Minibinder variants against Na(+)/H(+) antiporter subunit E

The target is Na(+)/H(+) antiporter subunit E from Marinilabiliaceae.

Target sequence: MFWDTIKNTLTVKTIKRMYYLLVLFFYFCYKIIESGWIVALLVLKGSRGEQGGFFEYTPMVHKSWQLVVLFNMISMTPGSLSVDIKEEGDVIQVHLLRISDKEDFLAVTAKIERLLIKAL

Starting binder sequence: EREKREFRKYGKPANDAKAEFLSELFSQEDKSKAERAALKHTIAHLITGTVFFIGLFIAAIKGSEEEILKAGETAMGVHESLNKALIKELQ

Here is the predicted structure of the unmutated complex.
């Protein structure tokens, strides 16, 4: 009886979720360290000629919990100053420390979204 | 909807604290102090990320989307507190 309850809790779906969350966690930690290194270098160099900027991003994911996870992860990236969700649609306004990092931001975010689709 | 409202509510204070810290960091004249603060800032993000992912693992076990919202709120509260502490270190 208890064993059947435990087995229902630890379904293949739950195990798959935990696996992809673990992969996502390590990937995210790697990106945090990388981005933090860039911030430290900017401090040493005095951040000449680099400017922050805003742009709009439309996520590939549409499920509510996927969007929540995505928004929180983007907010926790050292190079991201703010994330705002527009009231209409699923468009996100992103404020980056350096607008020149936009291409890297898009690549990282796309990878996060692909992992979210598999995990959740 | 609710997810958007909740994110704006708990995320804005944390983002504001981060922006203030970065402003203080790039204004700091003592390079040794600035370097230590920048390292601690990276560590702060790792701590926040760990708190968030612990919450996500709990949510996956429970199968509860509500736990995902709680994980985000908890992590952003920690993030805000850590950024505010780092601002005080630069003063």
């Amino acid at each position: 009886m208890f064993w059947d309850t435990i087995k229902n809790t630890l379904t293949v779906k739950t195990i798959k979720r935990m696996y992809y969350l673990l992969v996502l966690f390590f990937y995210f930690c790697y990106k945090i360290i990388e981005s933090g290194w860039i911030v430290a270098l900017l401090v040493l160099k005095g951040s000449r000629g680099e400017q922050g900027g805003f742009f709009e991003y439309t996520p590939m994911v549409h499920k509510s919990w996927q969007l929540v996870v995505l928004f929180n992860m983007i907010s926790m990236t050292p190079g991201s100053l703010s994330v705002d969700i527009k009231e209409e649609g699923d468009v996100i306004q992103v404020h980056l420390l350096r607008i020149s990092d936009k291409e890297d931001f898009l690549a990282v975010t796309a990878k996060i979204e692909r992992l979210l689709i598999k995990a959740l | 909807e609710r997810e958007k409202r909740e994110f704006r509510k708990y995320g804005k204070p944390a983002n504001d604290a981060k922006a203030e810290f970065l402003s203080e960091l790039f204004s700091q004249e003592d390079k040794s102090k600035a370097e230590r603060a920048a390292l601690k800032h990276t560590i702060a993000h790792l701590i926040t990320g760990t708190v968030f992912f612990i919450g996500l693992f709990i949510a996956a076990i429970k199968g509860s989307e509500e736990e995902i919202l709680k994980a985000g709120e908890t992590a952003m509260g920690v993030h805000e507190s850590l950024n505010k502490a780092l601002i005080k270190e630069l003063q």

All structures and binding outcomes described here are computer predictions, not laboratory measurements.

1. K4N, in helix 1 of the binder, is predicted to be harmless, and the starting design remains the incumbent. Asn4 still rests against target Ile85 but gives up the hydrogen bond that lysine makes to the backbone of target Gly89. Binder Asn15 gains a hydrogen bond to target Ser75, so the lost bond may be either minor or compensated.

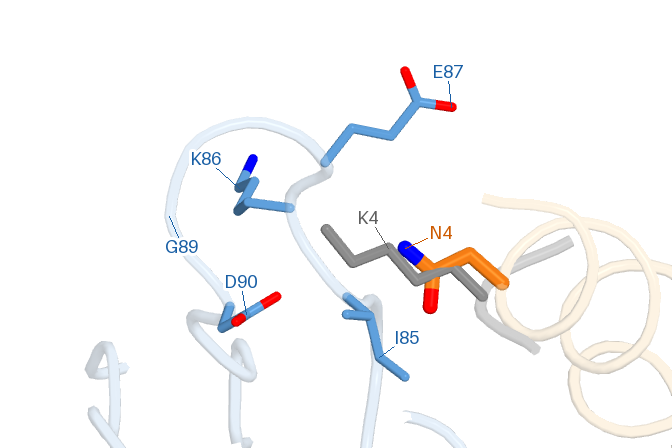
K4N, with the old side chain in gray, the new one in orange, and target Ile85, Lys86, Glu87, Gly89 and Asp90 in blue. Dashes in these pictures mark polar contacts in a single prediction; some don't hold up in repeat predictions, and the text doesn't count them.

2. With H45N, in helix 2, the modelled interaction stays about the same, and the change is not kept. The histidine lies against target Ile32, Met76 and Pro78. Asparagine retains the Ile32 contact and hydrogen bonds to the backbone of target Met76, apparently an even exchange of ring packing for a polar contact.

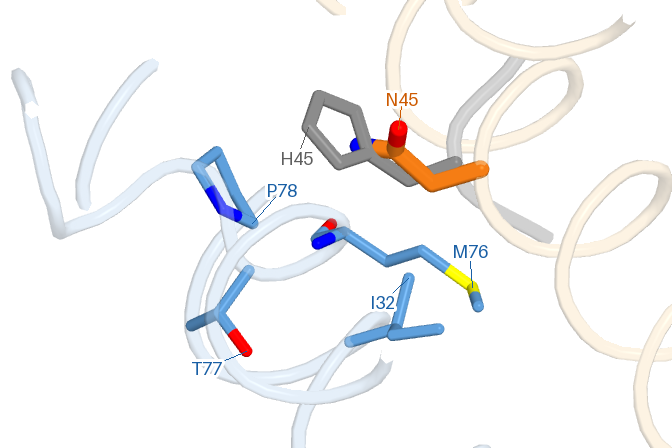
H45N beside target Ile32, Met76, Thr77 and Pro78.

3. G72N, in helix 3, makes little predicted difference, so the incumbent stands. Glycine only grazes target Asn72, whereas the new side chain hydrogen bonds to it and meets target Val68. Shifts elsewhere may cancel any benefit: binder Glu3 moves near the like-charged target Asp90, and binder Lys4 loses its bond to the target backbone.

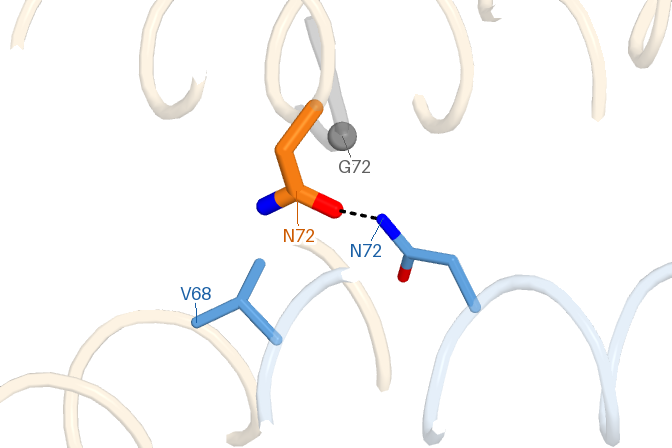
G72N with target Val68 and Asn72.

4. F7A, in helix 1, makes the modelled interaction much stronger, and this variant becomes the incumbent. The phenylalanine contacts target Phe71, Asn72 and Ile85, while alanine sits against target Val68 and Phe71. Binder Lys4 gains a hydrogen bond to the backbone of target Glu87, binder Lys18 gains one to target Ser80, and binder Thr50 reaches target Phe25. A plausible reading is that the ring is too bulky here and a methyl group lets the helices settle against the target.

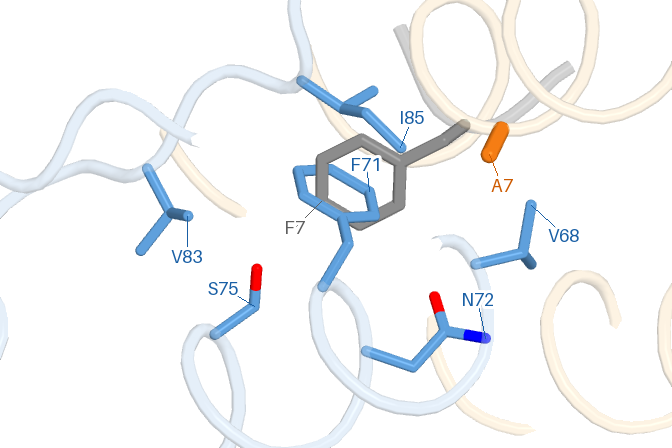
F7A among target Val68, Phe71, Asn72 and Ile85.

5. A7L/H45E, in helices 1 and 2, is predicted to be harmful and is dropped. Leu7 touches the same target residues as alanine, Val68 and Phe71, so its bulk brings no new partner. Glu45 stays against target Met76 and Pro78 but loses Ile32 and Thr77. Renewed crowding at position 7 or a charge in a largely nonpolar patch could be responsible, and the variant does not separate them.

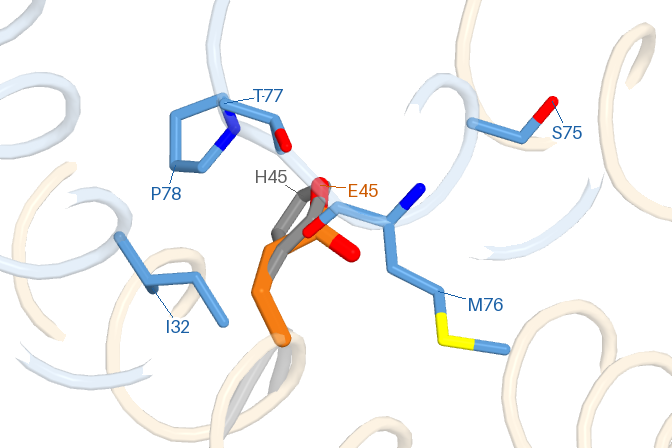
H45E near target Ile32, Met76, Thr77 and Pro78.

6. With R8Y/F53L the modelled interaction gets much weaker, and the incumbent is retained. In helix 1, binder Arg8 forms a salt bridge with target Asp84 and a hydrogen bond to the backbone of target Ile85, whereas tyrosine merely leans on Asp84. In helix 2, binder Phe53 fits among target Leu24, Phe25, Phe28 and Met73, while the smaller leucine reaches only Leu21 and Phe25. The loss of either the charge pairing or the aromatic packing could be costly.

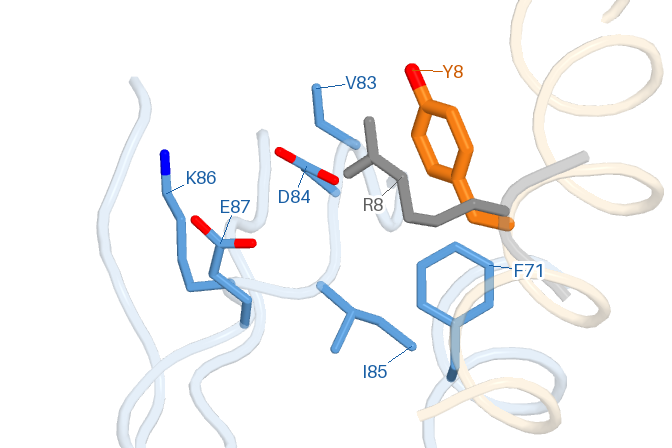
R8Y with target Asp84, Ile85 and Glu87.

7. E1Y/L25F is predicted to be very harmful, and neither change is kept. At the binder's N-terminus, tyrosine loses the glutamate's hydrogen bond to target Ser64. In helix 1, Phe25 keeps the leucine's contact with target Val43 and adds Val39. The ring may fit poorly there, but these contacts do not explain so large a decline.

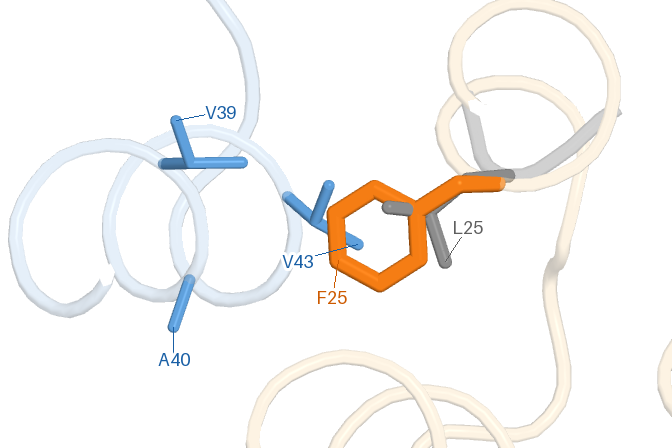
L25F next to target Val39, Ala40 and Val43.

8. F52T/G72H weakens the modelled interaction, leaving the incumbent in place. Binder Phe52, in helix 2, spans target Val69, Asn72, Met73 and Met76, of which threonine reaches only Met76. In helix 3, His72 adds contact with target Val68 and a hydrogen bond to target Asn72, which loses its bond to binder Tyr10. The missing aromatic surface probably outweighs the additions, although the histidine could share the blame.

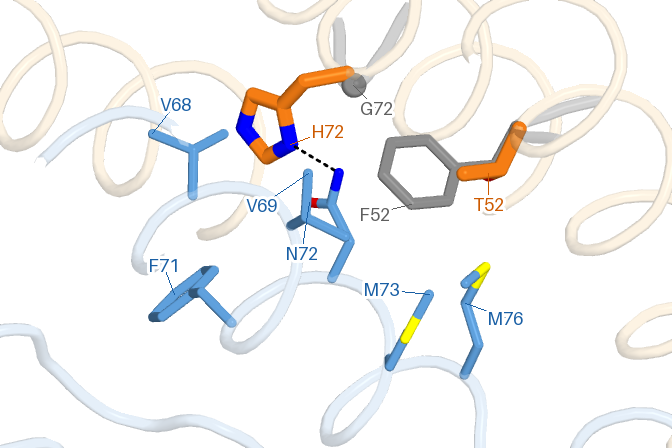
F52T/G72H with target Val68, Val69, Asn72, Met73 and Met76.

9. M76Q, in helix 3, is predicted to be harmless but is not carried forward. The binder's methionine lies against target Ser75 and Met76, and glutamine instead hydrogen bonds to target Asn72 and Ser75. With both polar and nonpolar groups within reach, this position seems to accept either chemistry.

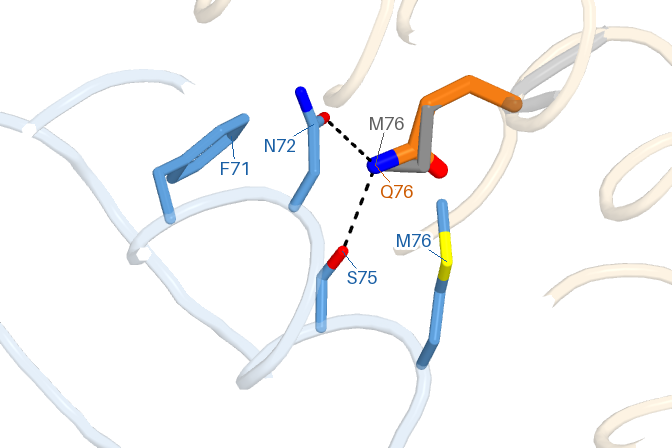
M76Q beside target Phe71, Asn72, Ser75 and Met76.

10. E3F, in helix 1, is predicted to be helpful and joins F7A in the incumbent. Glutamate contacts only target Ser64, while phenylalanine also covers target Trp65 and Val68. An aromatic ring likely suits these nonpolar side chains better than a carboxylate does. Elsewhere, binder Asn15 gains hydrogen bonds to target Ser75 and the Ser82 backbone, and binder Glu65 loses its bond to target Trp65.

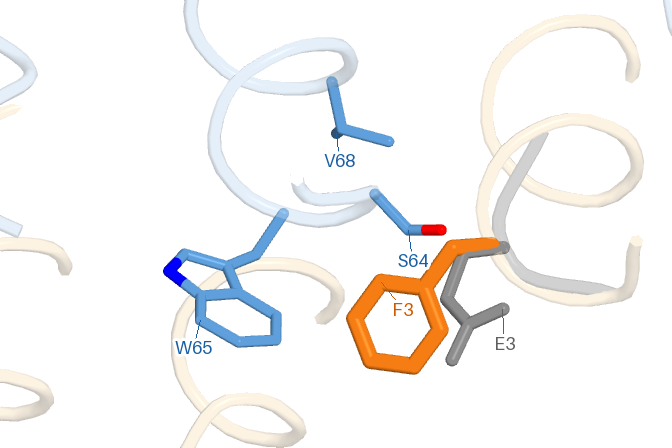
E3F with target Ser64, Trp65 and Val68.

11. Under F52D/L69M the modelled interaction gets weaker, so the pair is set aside. Asp52, in helix 2, keeps only target Met76 from the patch that phenylalanine covers. Met69, in helix 3, makes fuller contact with target Val68 than leucine does, but binder Phe3 loses touch with that valine. As in variant 8, removing the Phe52 ring is the likely cost, here with a charge placed in mostly hydrophobic surroundings, though neither variant isolates it.

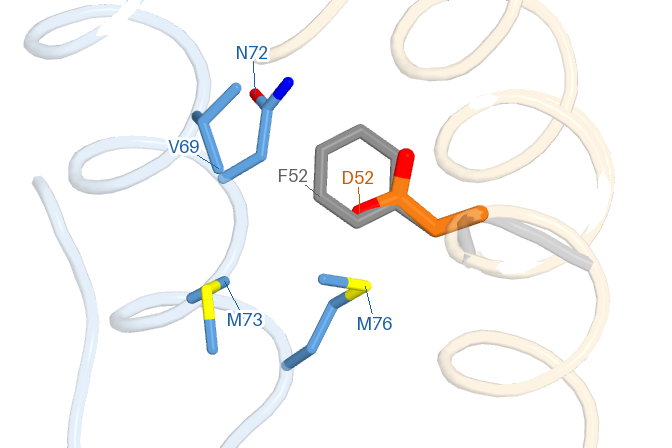
F52D among target Val69, Asn72, Met73 and Met76.

12. A75M, in helix 3, is predicted to be harmful and is not adopted. Alanine just brushes target Met76, and methionine presses against both that residue and target Asn72. Meanwhile binder Thr48 and binder Met76 lose their contacts with target Met76, which suggests that the longer side chain displaces its neighbours instead of filling empty space.

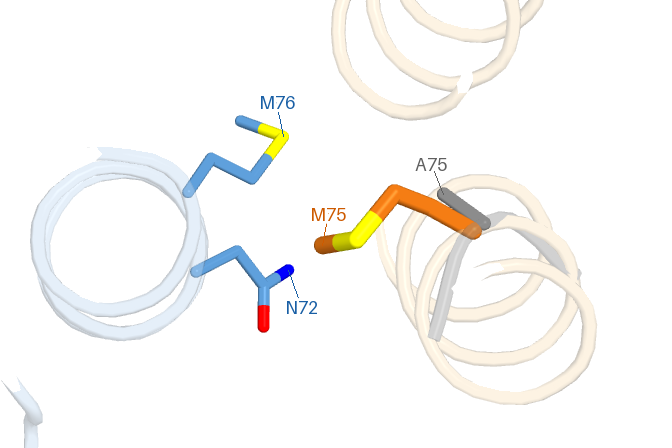
A75M next to target Asn72 and Met76.

13. E65F, in helix 3, gives a weaker modelled interaction, and the incumbent keeps its glutamate. Both side chains lie against target Trp65, so the ring finds no additional partner. The contacts offer no clear cause for the decline.

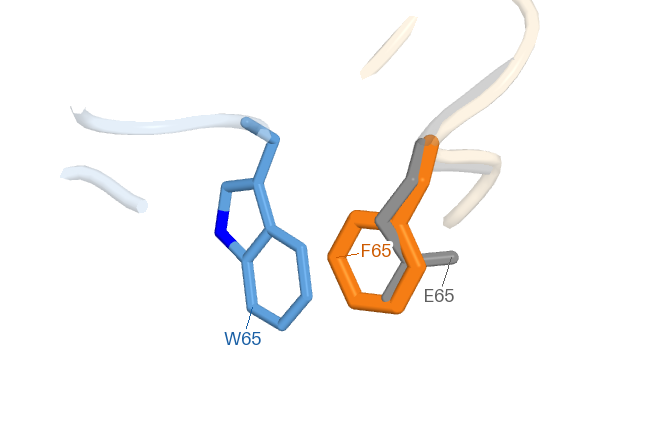
E65F beside target Trp65.

14. E1P, at the N-terminus, is predicted to be harmless, and the incumbent is unchanged. Glutamate hydrogen bonds to target Ser64 and has a backbone hydrogen bond with target Glu87, while proline only skims these residues. The bonds appear dispensable, which hints that losing the Ser64 bond is not the main problem in variant 7.

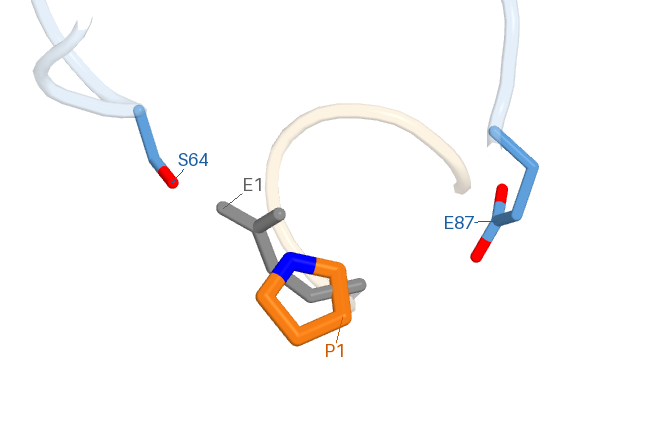
E1P with target Ser64 and Glu87.

15. G49S, in helix 2, leaves the modelled interaction about level and is not kept. Glycine makes only glancing contact with target Phe25, Phe28 and Met76. Serine settles against target Phe28 as binder Phe53 loses touch with it, so one contact seems simply to replace another.

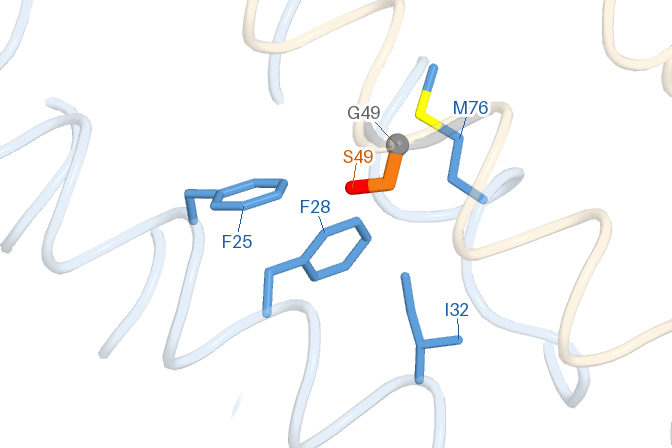
G49S near target Phe25, Phe28, Ile32 and Met76.

16. N15I/G72S is predicted to be harmless, and the incumbent carries on. In helix 1, isoleucine meets target Phe71 but gives up the asparagine's contact with target Leu81 and its hydrogen bonds to Ser75 and the Ser82 backbone. In helix 3, Ser72 forms a hydrogen bond to target Asn72 while binder Tyr10 loses its own. The gains and losses may roughly balance.

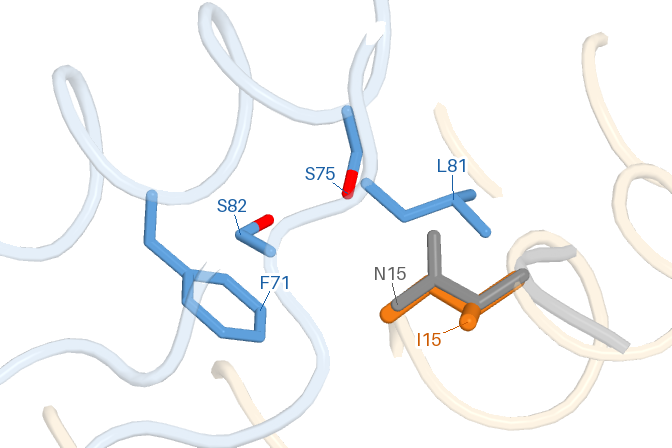
N15I with target Phe71, Ser75, Leu81 and Ser82.

17. With E1D/E35F the modelled interaction gets stronger, and both changes enter the incumbent. Asp1 preserves the N-terminal hydrogen bonds to target Ser64 and Glu87. In helix 2, Glu35 touches only target Leu44, whereas Phe35 extends across Trp37, Ala40 and Leu44, and binder Leu39 now meets Trp37 too. Better coverage of this hydrophobic helix face is the likelier explanation, although neither change is tested alone.

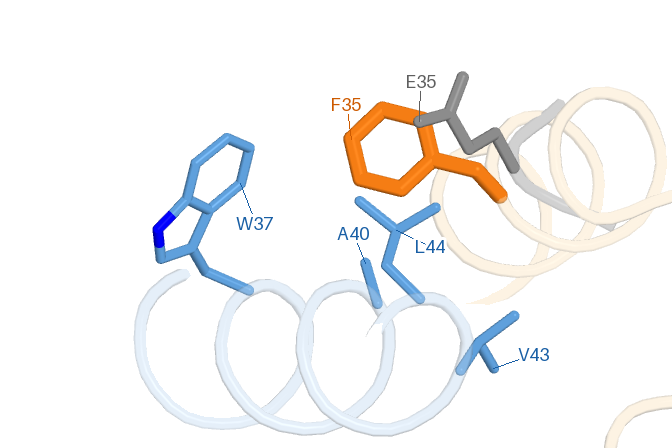
E35F beside target Trp37, Ala40, Val43 and Leu44.

The best design overall carries E1D/E3F/F7A/E35F. Its modelled interaction is much stronger than that of the starting design, and its interface is predicted with confidence.

Final binder sequence: DRFKREARKYGKPANDAKAEFLSELFSQEDKSKAFRAALKHTIAHLITGTVFFIGLFIAAIKGSEEEILKAGETAMGVHESLNKALIKELQ

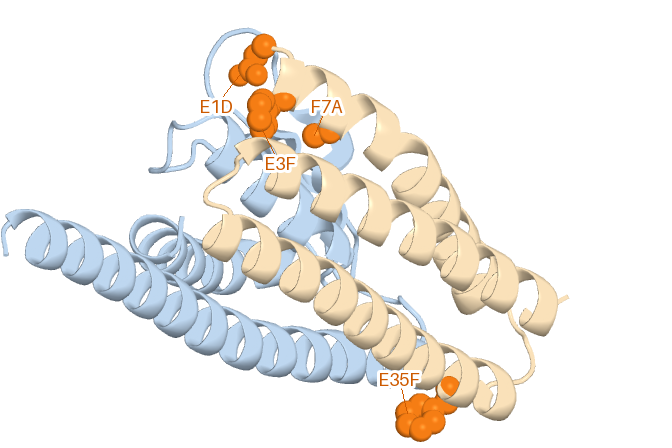
The whole final complex, with the target in pale blue, the binder in pale orange and the side chains changed by E1D/E3F/F7A/E35F as orange spheres.

The predictions favor a binder that covers the target's helices with a broad hydrophobic face. On binder helix 2, Phe52 and Phe53 lie over the region around target Phe25, Phe28, Val69 and Met73, flanked by binder Leu46, Leu56 and Phe57. Aromatic rings also suit the ends of the interface, at binder position 3 against target Trp65 and Val68, and probably at position 35 against target Trp37 and Leu44. Along the target's strands and loops the contacts are more polar, with binder Lys4, Arg5 and Arg8 pairing with target Asp90 or Glu87, and binder Lys18 hydrogen bonding to the target backbone.

Alanine is favored over the larger residues tried at binder positions 7 and 75, while positions 1, 4, 15, 45, 49, 72 and 76 each tolerate some substitution. The predictions argue against phenylalanine at position 65. On the less direct evidence of paired changes, they also argue against replacing Arg8, Phe52 or Phe53, enlarging Leu25, or putting a negative charge at position 45.